Client: The target is an archaeal DNA-directed RNA polymerase, possibly just one domain of it: MNGGKKMYTLEVREDTIRIPAEYIREGQSLSQHVDRLAHQAFEGKFDDDDNFVIVTYDHEMIGRGRIIHGDGAIYQNVRFKAVLFRLDSNEIVDGAVSEVLEFGAFVQIGPLEGLLHKSQILEEPVQINQNEGKITGSRSGSQLSIADPLRSRVVTLSLNTHDPRSSKIGLTCKQPGLGAHEWLVNGGE

The starting minibinder is: MSRRFRIFFRIIRRFEDFDPEARAELIRVILKEIENSDDDELSPEDKEELKEMVEEAAEPLKELR

Co-folded model of the target and the binder:
Amino acid sequence: MNGGKKMYTLEVREDTIRIPAEYIREGQSLSQHVDRLAHQAFEGKFDDDDNFVIVTYDHEMIGRGRIIHGDGAIYQNVRFKAVLFRLDSNEIVDGAVSEVLEFGAFVQIGPLEGLLHKSQILEEPVQINQNEGKITGSRSGSQLSIADPLRSRVVTLSLNTHDPRSSKIGLTCKQPGLGAHEWLVNGGE
Amino acid sequence: MSRRFRIFFRIIRRFEDFDPEARAELIRVILKEIENSDDDELSPEDKEELKEMVEEAAEPLKELR
Repeated sequence: MNGGKKMYTLEVREDTIRIPAEYIREGQSLSQHVDRLAHQAFEGKFDDDDNFVIVTYDHEMIGRGRIIHGDGAIYQNVRFKAVLFRLDSNEIVDGAVSEVLEFGAFVQIGPLEGLLHKSQILEEPVQINQNEGKITGSRSGSQLSIADPLRSRVVTLSLNTHDPRSSKIGLTCKQPGLGAHEWLVNGGE
Repeated sequence: MSRRFRIFFRIIRRFEDFDPEARAELIRVILKEIENSDDDELSPEDKEELKEMVEEAAEPLKELR
């Protein structure tokens, strides 16, 4: 489907972590805290190229830490590897329904969540039963439930590097070849 | 299950998106995290499931050697 584009990539990165001075106690070293601080600093955020940093690992301190006057912390450059996730507009993606709401469904796509609005599910009106976690096409009877795998297209992509939770990912299934996998198998659609 | 392990399960299901070198490194990282986990982070049942998924994902890499 994505024709040679890889959604997940691995890159070597260098960046800086802040190590609070109180972490440097007798019998403790800077290295004891590097992994945790790097995870906390870098994971779960979008970078400047709109990649989502999923996990970081193999952190190595580079050079000496720097003390910033008045901050009470050591700033330490680290080199590490990062697994990145990338979505692009108009991309066809596979995911699974994570939540059913009155206005549609949230769909888990890798580490991210997109919104599948009820008007974008089928070429017909849908009935949503939030309590049962089900969405049903009014004419076809096609169903989409929590945990169902589905294929959708990214139609809205507005990413926020400062607050990833403010990012907006809009999806649609209103095209041939999109929708719940069950629909595609059963109806040849 | 912790956030990182939920992500590892998702990554392993999408292993074909990575080149062989990245897959080998991720296999090492995931196995190390499993080894260092406690039951609150990853239940024994989930630990075994993830190990099986990793082993299955690793088979193509062994064939390249």

Consultant: All structures and changes in binding discussed here come from computation, not measurement.

Client: What does R10T do in the first round?

Consultant: It makes a far better predicted binder and becomes the working design. In the binder's first helix, R10 lay against target Q108, whereas T10 sits against G110. Binder R4 also gains a hydrogen bond to the backbone of target T56. A short side chain may let the helix settle closer.

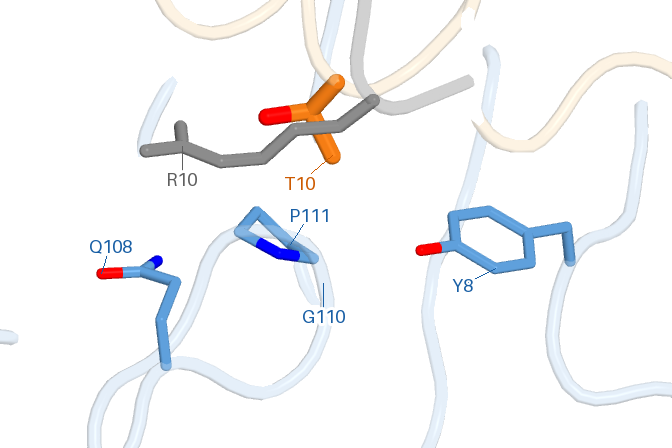
R10T near target Y8, Q108, G110 and P111, with the old side chain gray, the new one orange and target residues blue. Dashes in these pictures mark polar contacts in a single prediction; the text goes by what most predictions agree on, which may be fewer bonds.

Client: And A22T, in the second helix?

Consultant: It underperforms in silico, so A22 stays. Alanine rested on target L10, which threonine only grazes. Binder I7 and R14 also lose their packing on target I54 and Y8, suggesting that the branched side chain disturbs the fit.

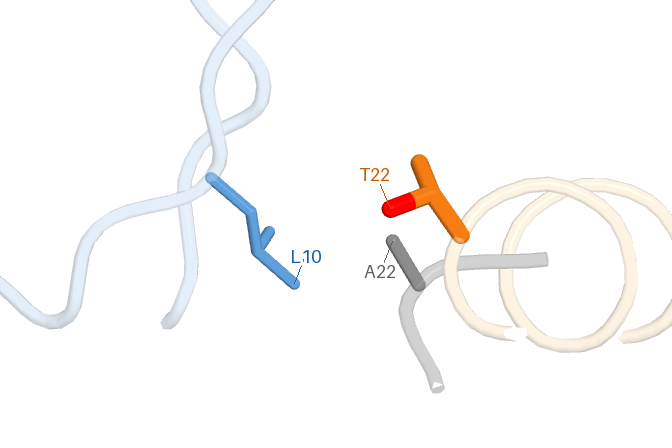
A22T beside target L10.

Client: What about D19S, in the loop after the first helix?

Consultant: That variant is less likely to bind, by the model, and is dropped. D19 formed a salt bridge with target K6. Serine has no charge to offer and finds no lasting contact, which may explain the decline.

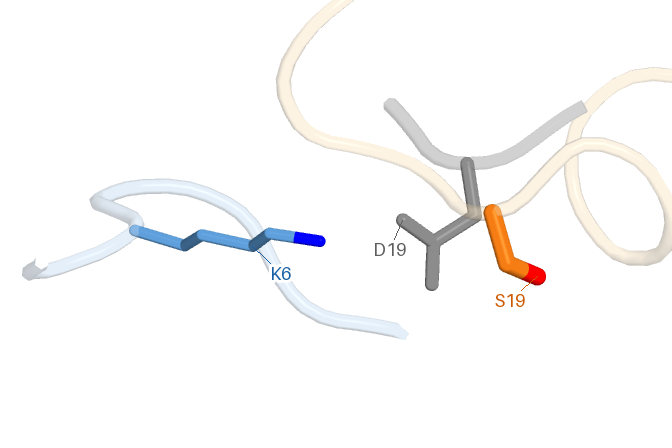
D19S beside target K6.

Client: How does L31Q fare?

Consultant: It performs about the same in silico, and L31 is kept. Neither side chain makes steady contact with the target from this spot in the second helix.

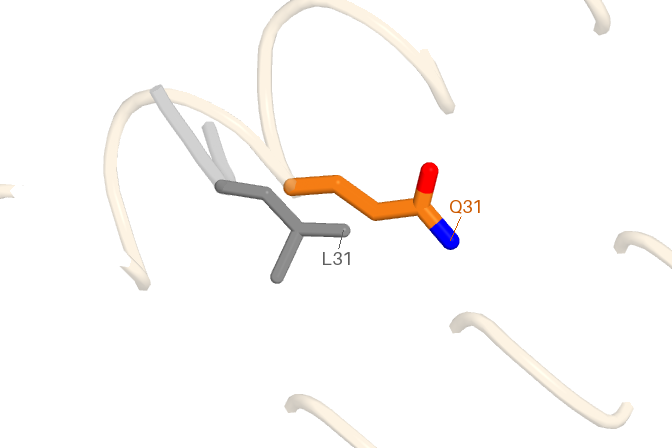
L31Q, with no target residue close enough to draw.

Client: What if D17Y and K32N come together?

Consultant: The pair gives a poorer predicted binder and is set aside. At the first helix's end, D17 touched target Y8, and tyrosine adds target M7. Position 32 engages nothing either way, while binder E25 stops packing against target K81. Neither mutation can be blamed individually.

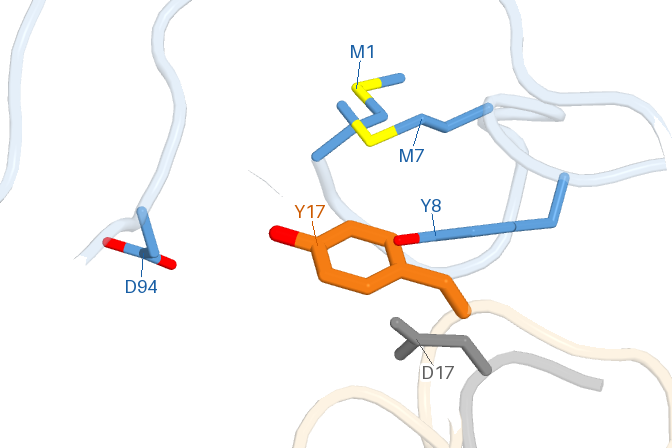
D17Y near target M1, M7, Y8 and D94.

Client: And D19M with E33G?

Consultant: This variant underperforms badly in silico and is discarded. The model cannot place it on the target with confidence, so its contacts are unknown. D19 had paired with target K6, and E33 only brushed target H39. Methionine removes a charge and glycine may loosen the second helix, but their effects are inseparable here.

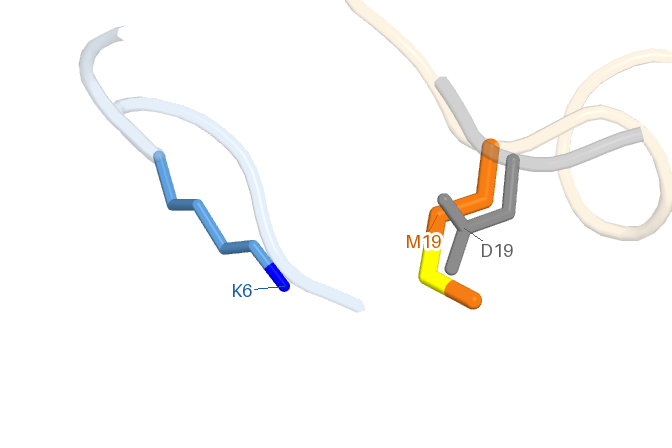
D19M beside target K6.

Client: How about R14K with R28K?

Consultant: By the model, the result is less likely to bind, so both arginines stay. R14 lay on target Y8, whereas K14 forms a salt bridge with target D94. K28 loses the bridge R28 made to target D58. The binder shifts, gaining contacts with target K6, Y8 and G110 but losing its hydrogen bond to T56 and some packing on I54 and V83. Preserving charge need not preserve the pose.

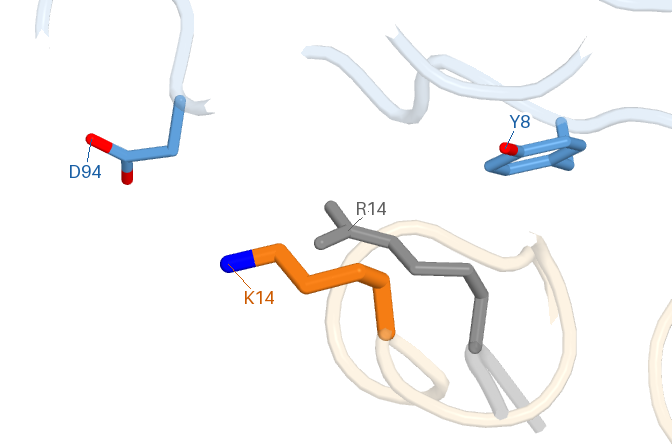
R14K near target Y8 and D94.

Client: What happens with R28E and E33A?

Consultant: They yield a much poorer predicted binder and are not kept. The salt bridge from R28 to target D58 disappears, as do E33's faint touch on target H39 and binder E25's packing on target K81. An acid near D58 is plausibly unwelcome, though this round doesn't isolate it.

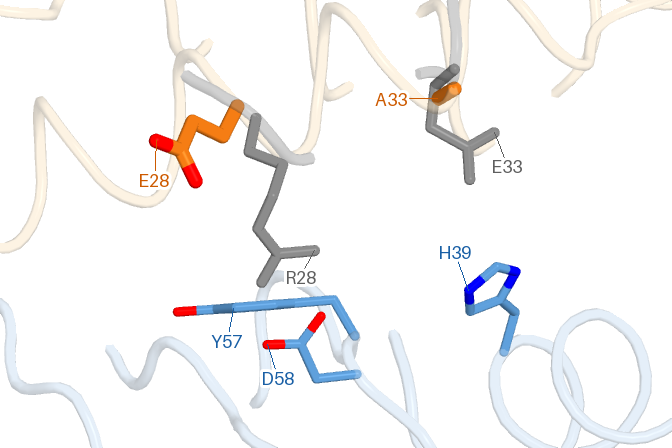
R28E and E33A near target H39, Y57 and D58.

Client: And F8G, in the first helix?

Consultant: It is far less likely to bind, by the model, so F8 remains. The ring packed against target V55, while glycine makes no stable contact. The pose moves, and binder E25 no longer packs on target K81. Losing both hydrophobic bulk and helix stability is a plausible cause.

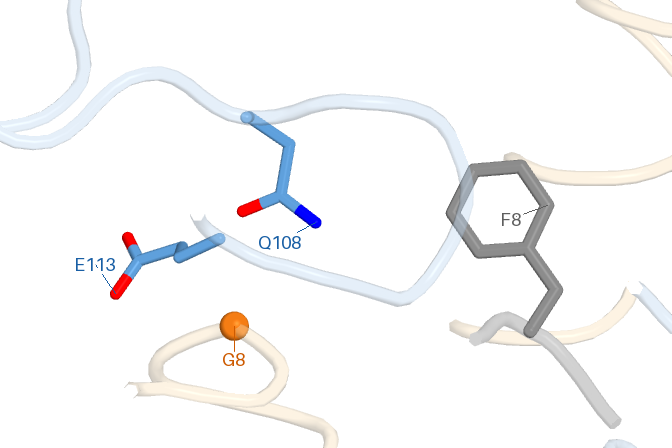
F8G near target Q108 and E113, with the old binder laid onto the new pose.

Client: What does E25R do?

Consultant: It underperforms severely in silico and is rejected. From the second helix, E25 hydrogen-bonds to target Y57 and forms a salt bridge with target K81, packing on both despite the nearby acid D58. The arginine variant has no reliable pose, perhaps because it forfeits those polar bonds and brings positive charge toward K81.

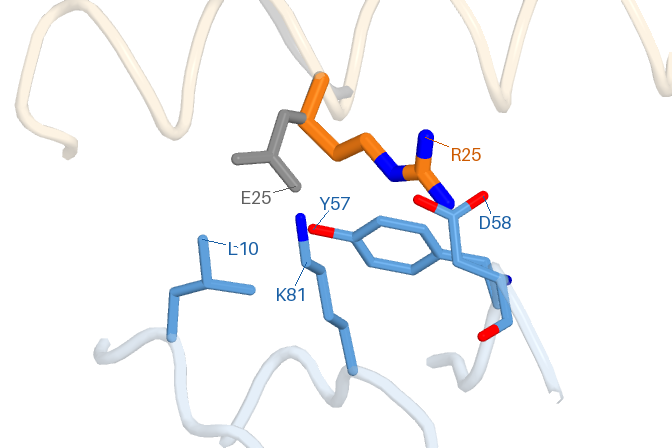
E25R near target L10, Y57, D58 and K81, with the variant laid onto the earlier design's pose.

Client: How does I7Q fare?

Consultant: It outperforms the working design in silico and replaces it. In the first helix, I7 packed against target I54 and P111, and glutamine keeps only I54. The contacts don't explain the gain.

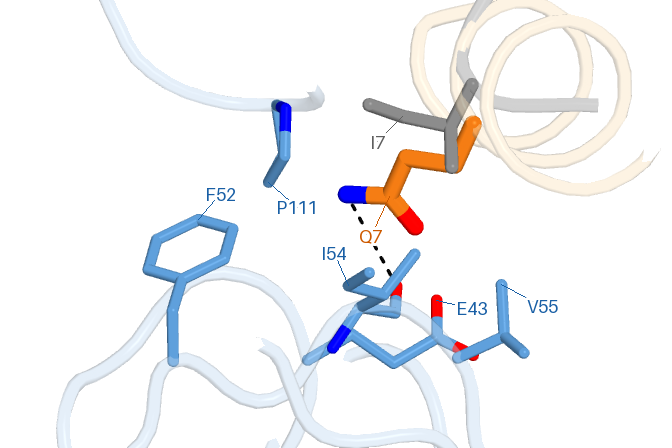
I7Q near target E43, F52, I54, V55 and P111.

Client: What about F18L, in the loop?

Consultant: The result is a poorer predicted binder, so F18 stays. Its ring spanned target Y8 and V83. Leucine touches Y8 and T9 but misses V83, and new packing between binder R3 and target E43 apparently fails to compensate. The larger ring seems to fill this hydrophobic site better.

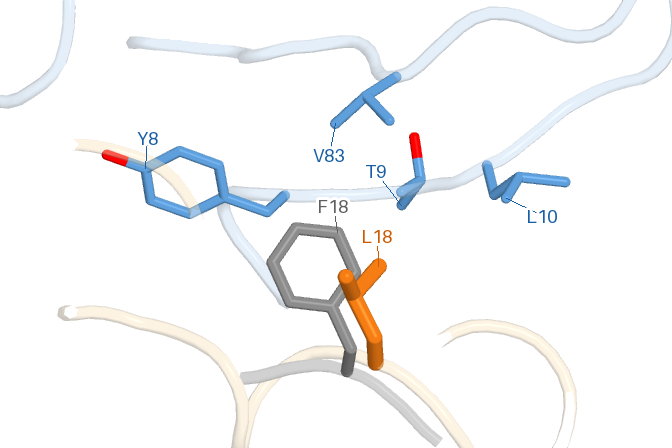
F18L near target Y8, T9, L10 and V83.

Client: And D19P with A22G?

Consultant: Together they underperform in silico, and neither is adopted. Proline gives up the salt bridge to target K6 and merely skims target Y8, T9 and L10. Position 22 only grazes L10, before and after. The missing charge or altered backbone flexibility could be responsible.

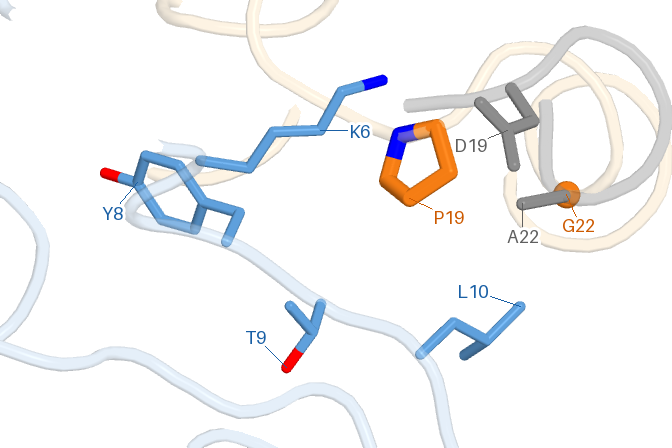
D19P and A22G near target K6, Y8, T9 and L10.

Client: What comes of R14G with I27L?

Consultant: This variant is more likely to bind, by the model, and becomes the working design. Glycine has little contact with target Y8, where R14 packed, and position 27 stays clear of the target. Binder T10 now packs on target P111, while binder D17 reaches target K6 and hydrogen-bonds to the backbone of M7. D19 loses its bridge to K6, so that bond appears dispensable in this arrangement. Removing arginine may let the helix end nestle closer, but neither mutation can take sole credit.

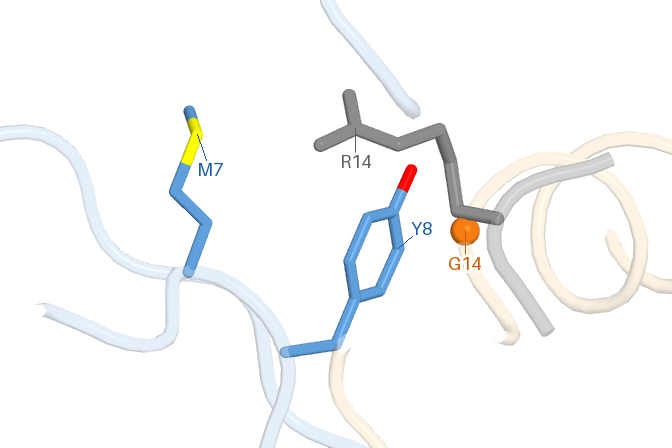
R14G near target M7 and Y8.

Client: And E25M?

Consultant: It makes a poorer predicted binder, so E25 is retained. Methionine still packs on target K81 but loses the salt bridge to it and all contact with target Y57. As with arginine, the result suggests that the carboxylate matters.

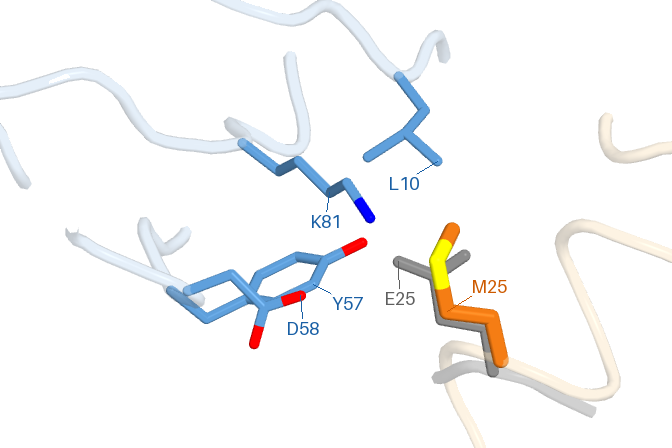
E25M near target L10, Y57, D58 and K81.

Client: What does R3E do?

Consultant: The variant is about as likely to bind, by the model, and R3 stays. Near the start of the first helix, R3 formed a salt bridge with target E43, while glutamate has no regular partner. That bridge seems to contribute little.

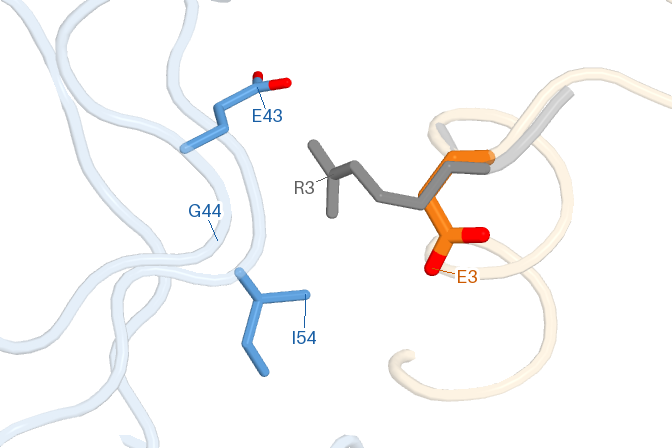
R3E near target E43, G44 and I54.

Client: Which design is best overall?

Consultant: The one carrying I7Q, R10T, R14G and I27L, a far better predicted binder than the start, with a confidently modelled interface: MSRRFRQFFTIIRGFEDFDPEARAELLRVILKEIENSDDDELSPEDKEELKEMVEEAAEPLKELR

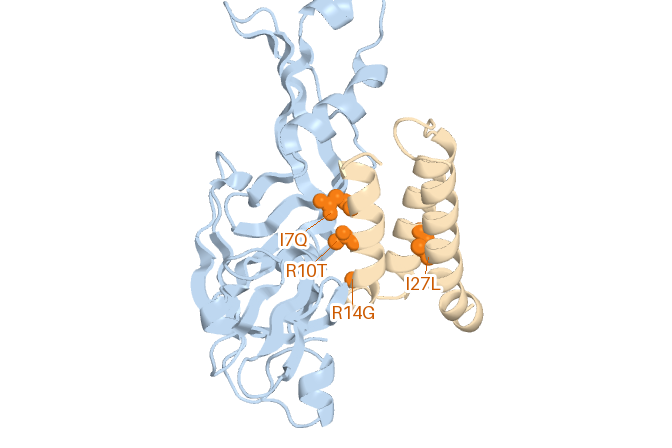
The final complex, with the target pale blue, the binder pale orange and side chains that differ from the start as orange spheres.

Client: So what does this target want from a binder?

Consultant: The predictions favor hydrophobic cover for its strands: binder F8 on target V55, I11 on I54, V55 and V83, and the F18 ring across Y8 to L10 and V83. From the second helix, they favor the acid E25 between target Y57 and K81, with binder L26 and V29 also resting on Y57. Binder R4 and D17 add hydrogen bonds to the target's backbone, and R4 also engages target H39 and E43.

They prefer a compact threonine at binder position 10, beside target G110 and P111, along with glutamine at 7, alanine at 22, and G14 paired with L27. Positions 3 and 31 look tolerant. They weigh against shrinking F8 or F18 and against removing E25's charge. D19 and R28 are safest left alone, though the evidence for R28 comes only from paired mutations.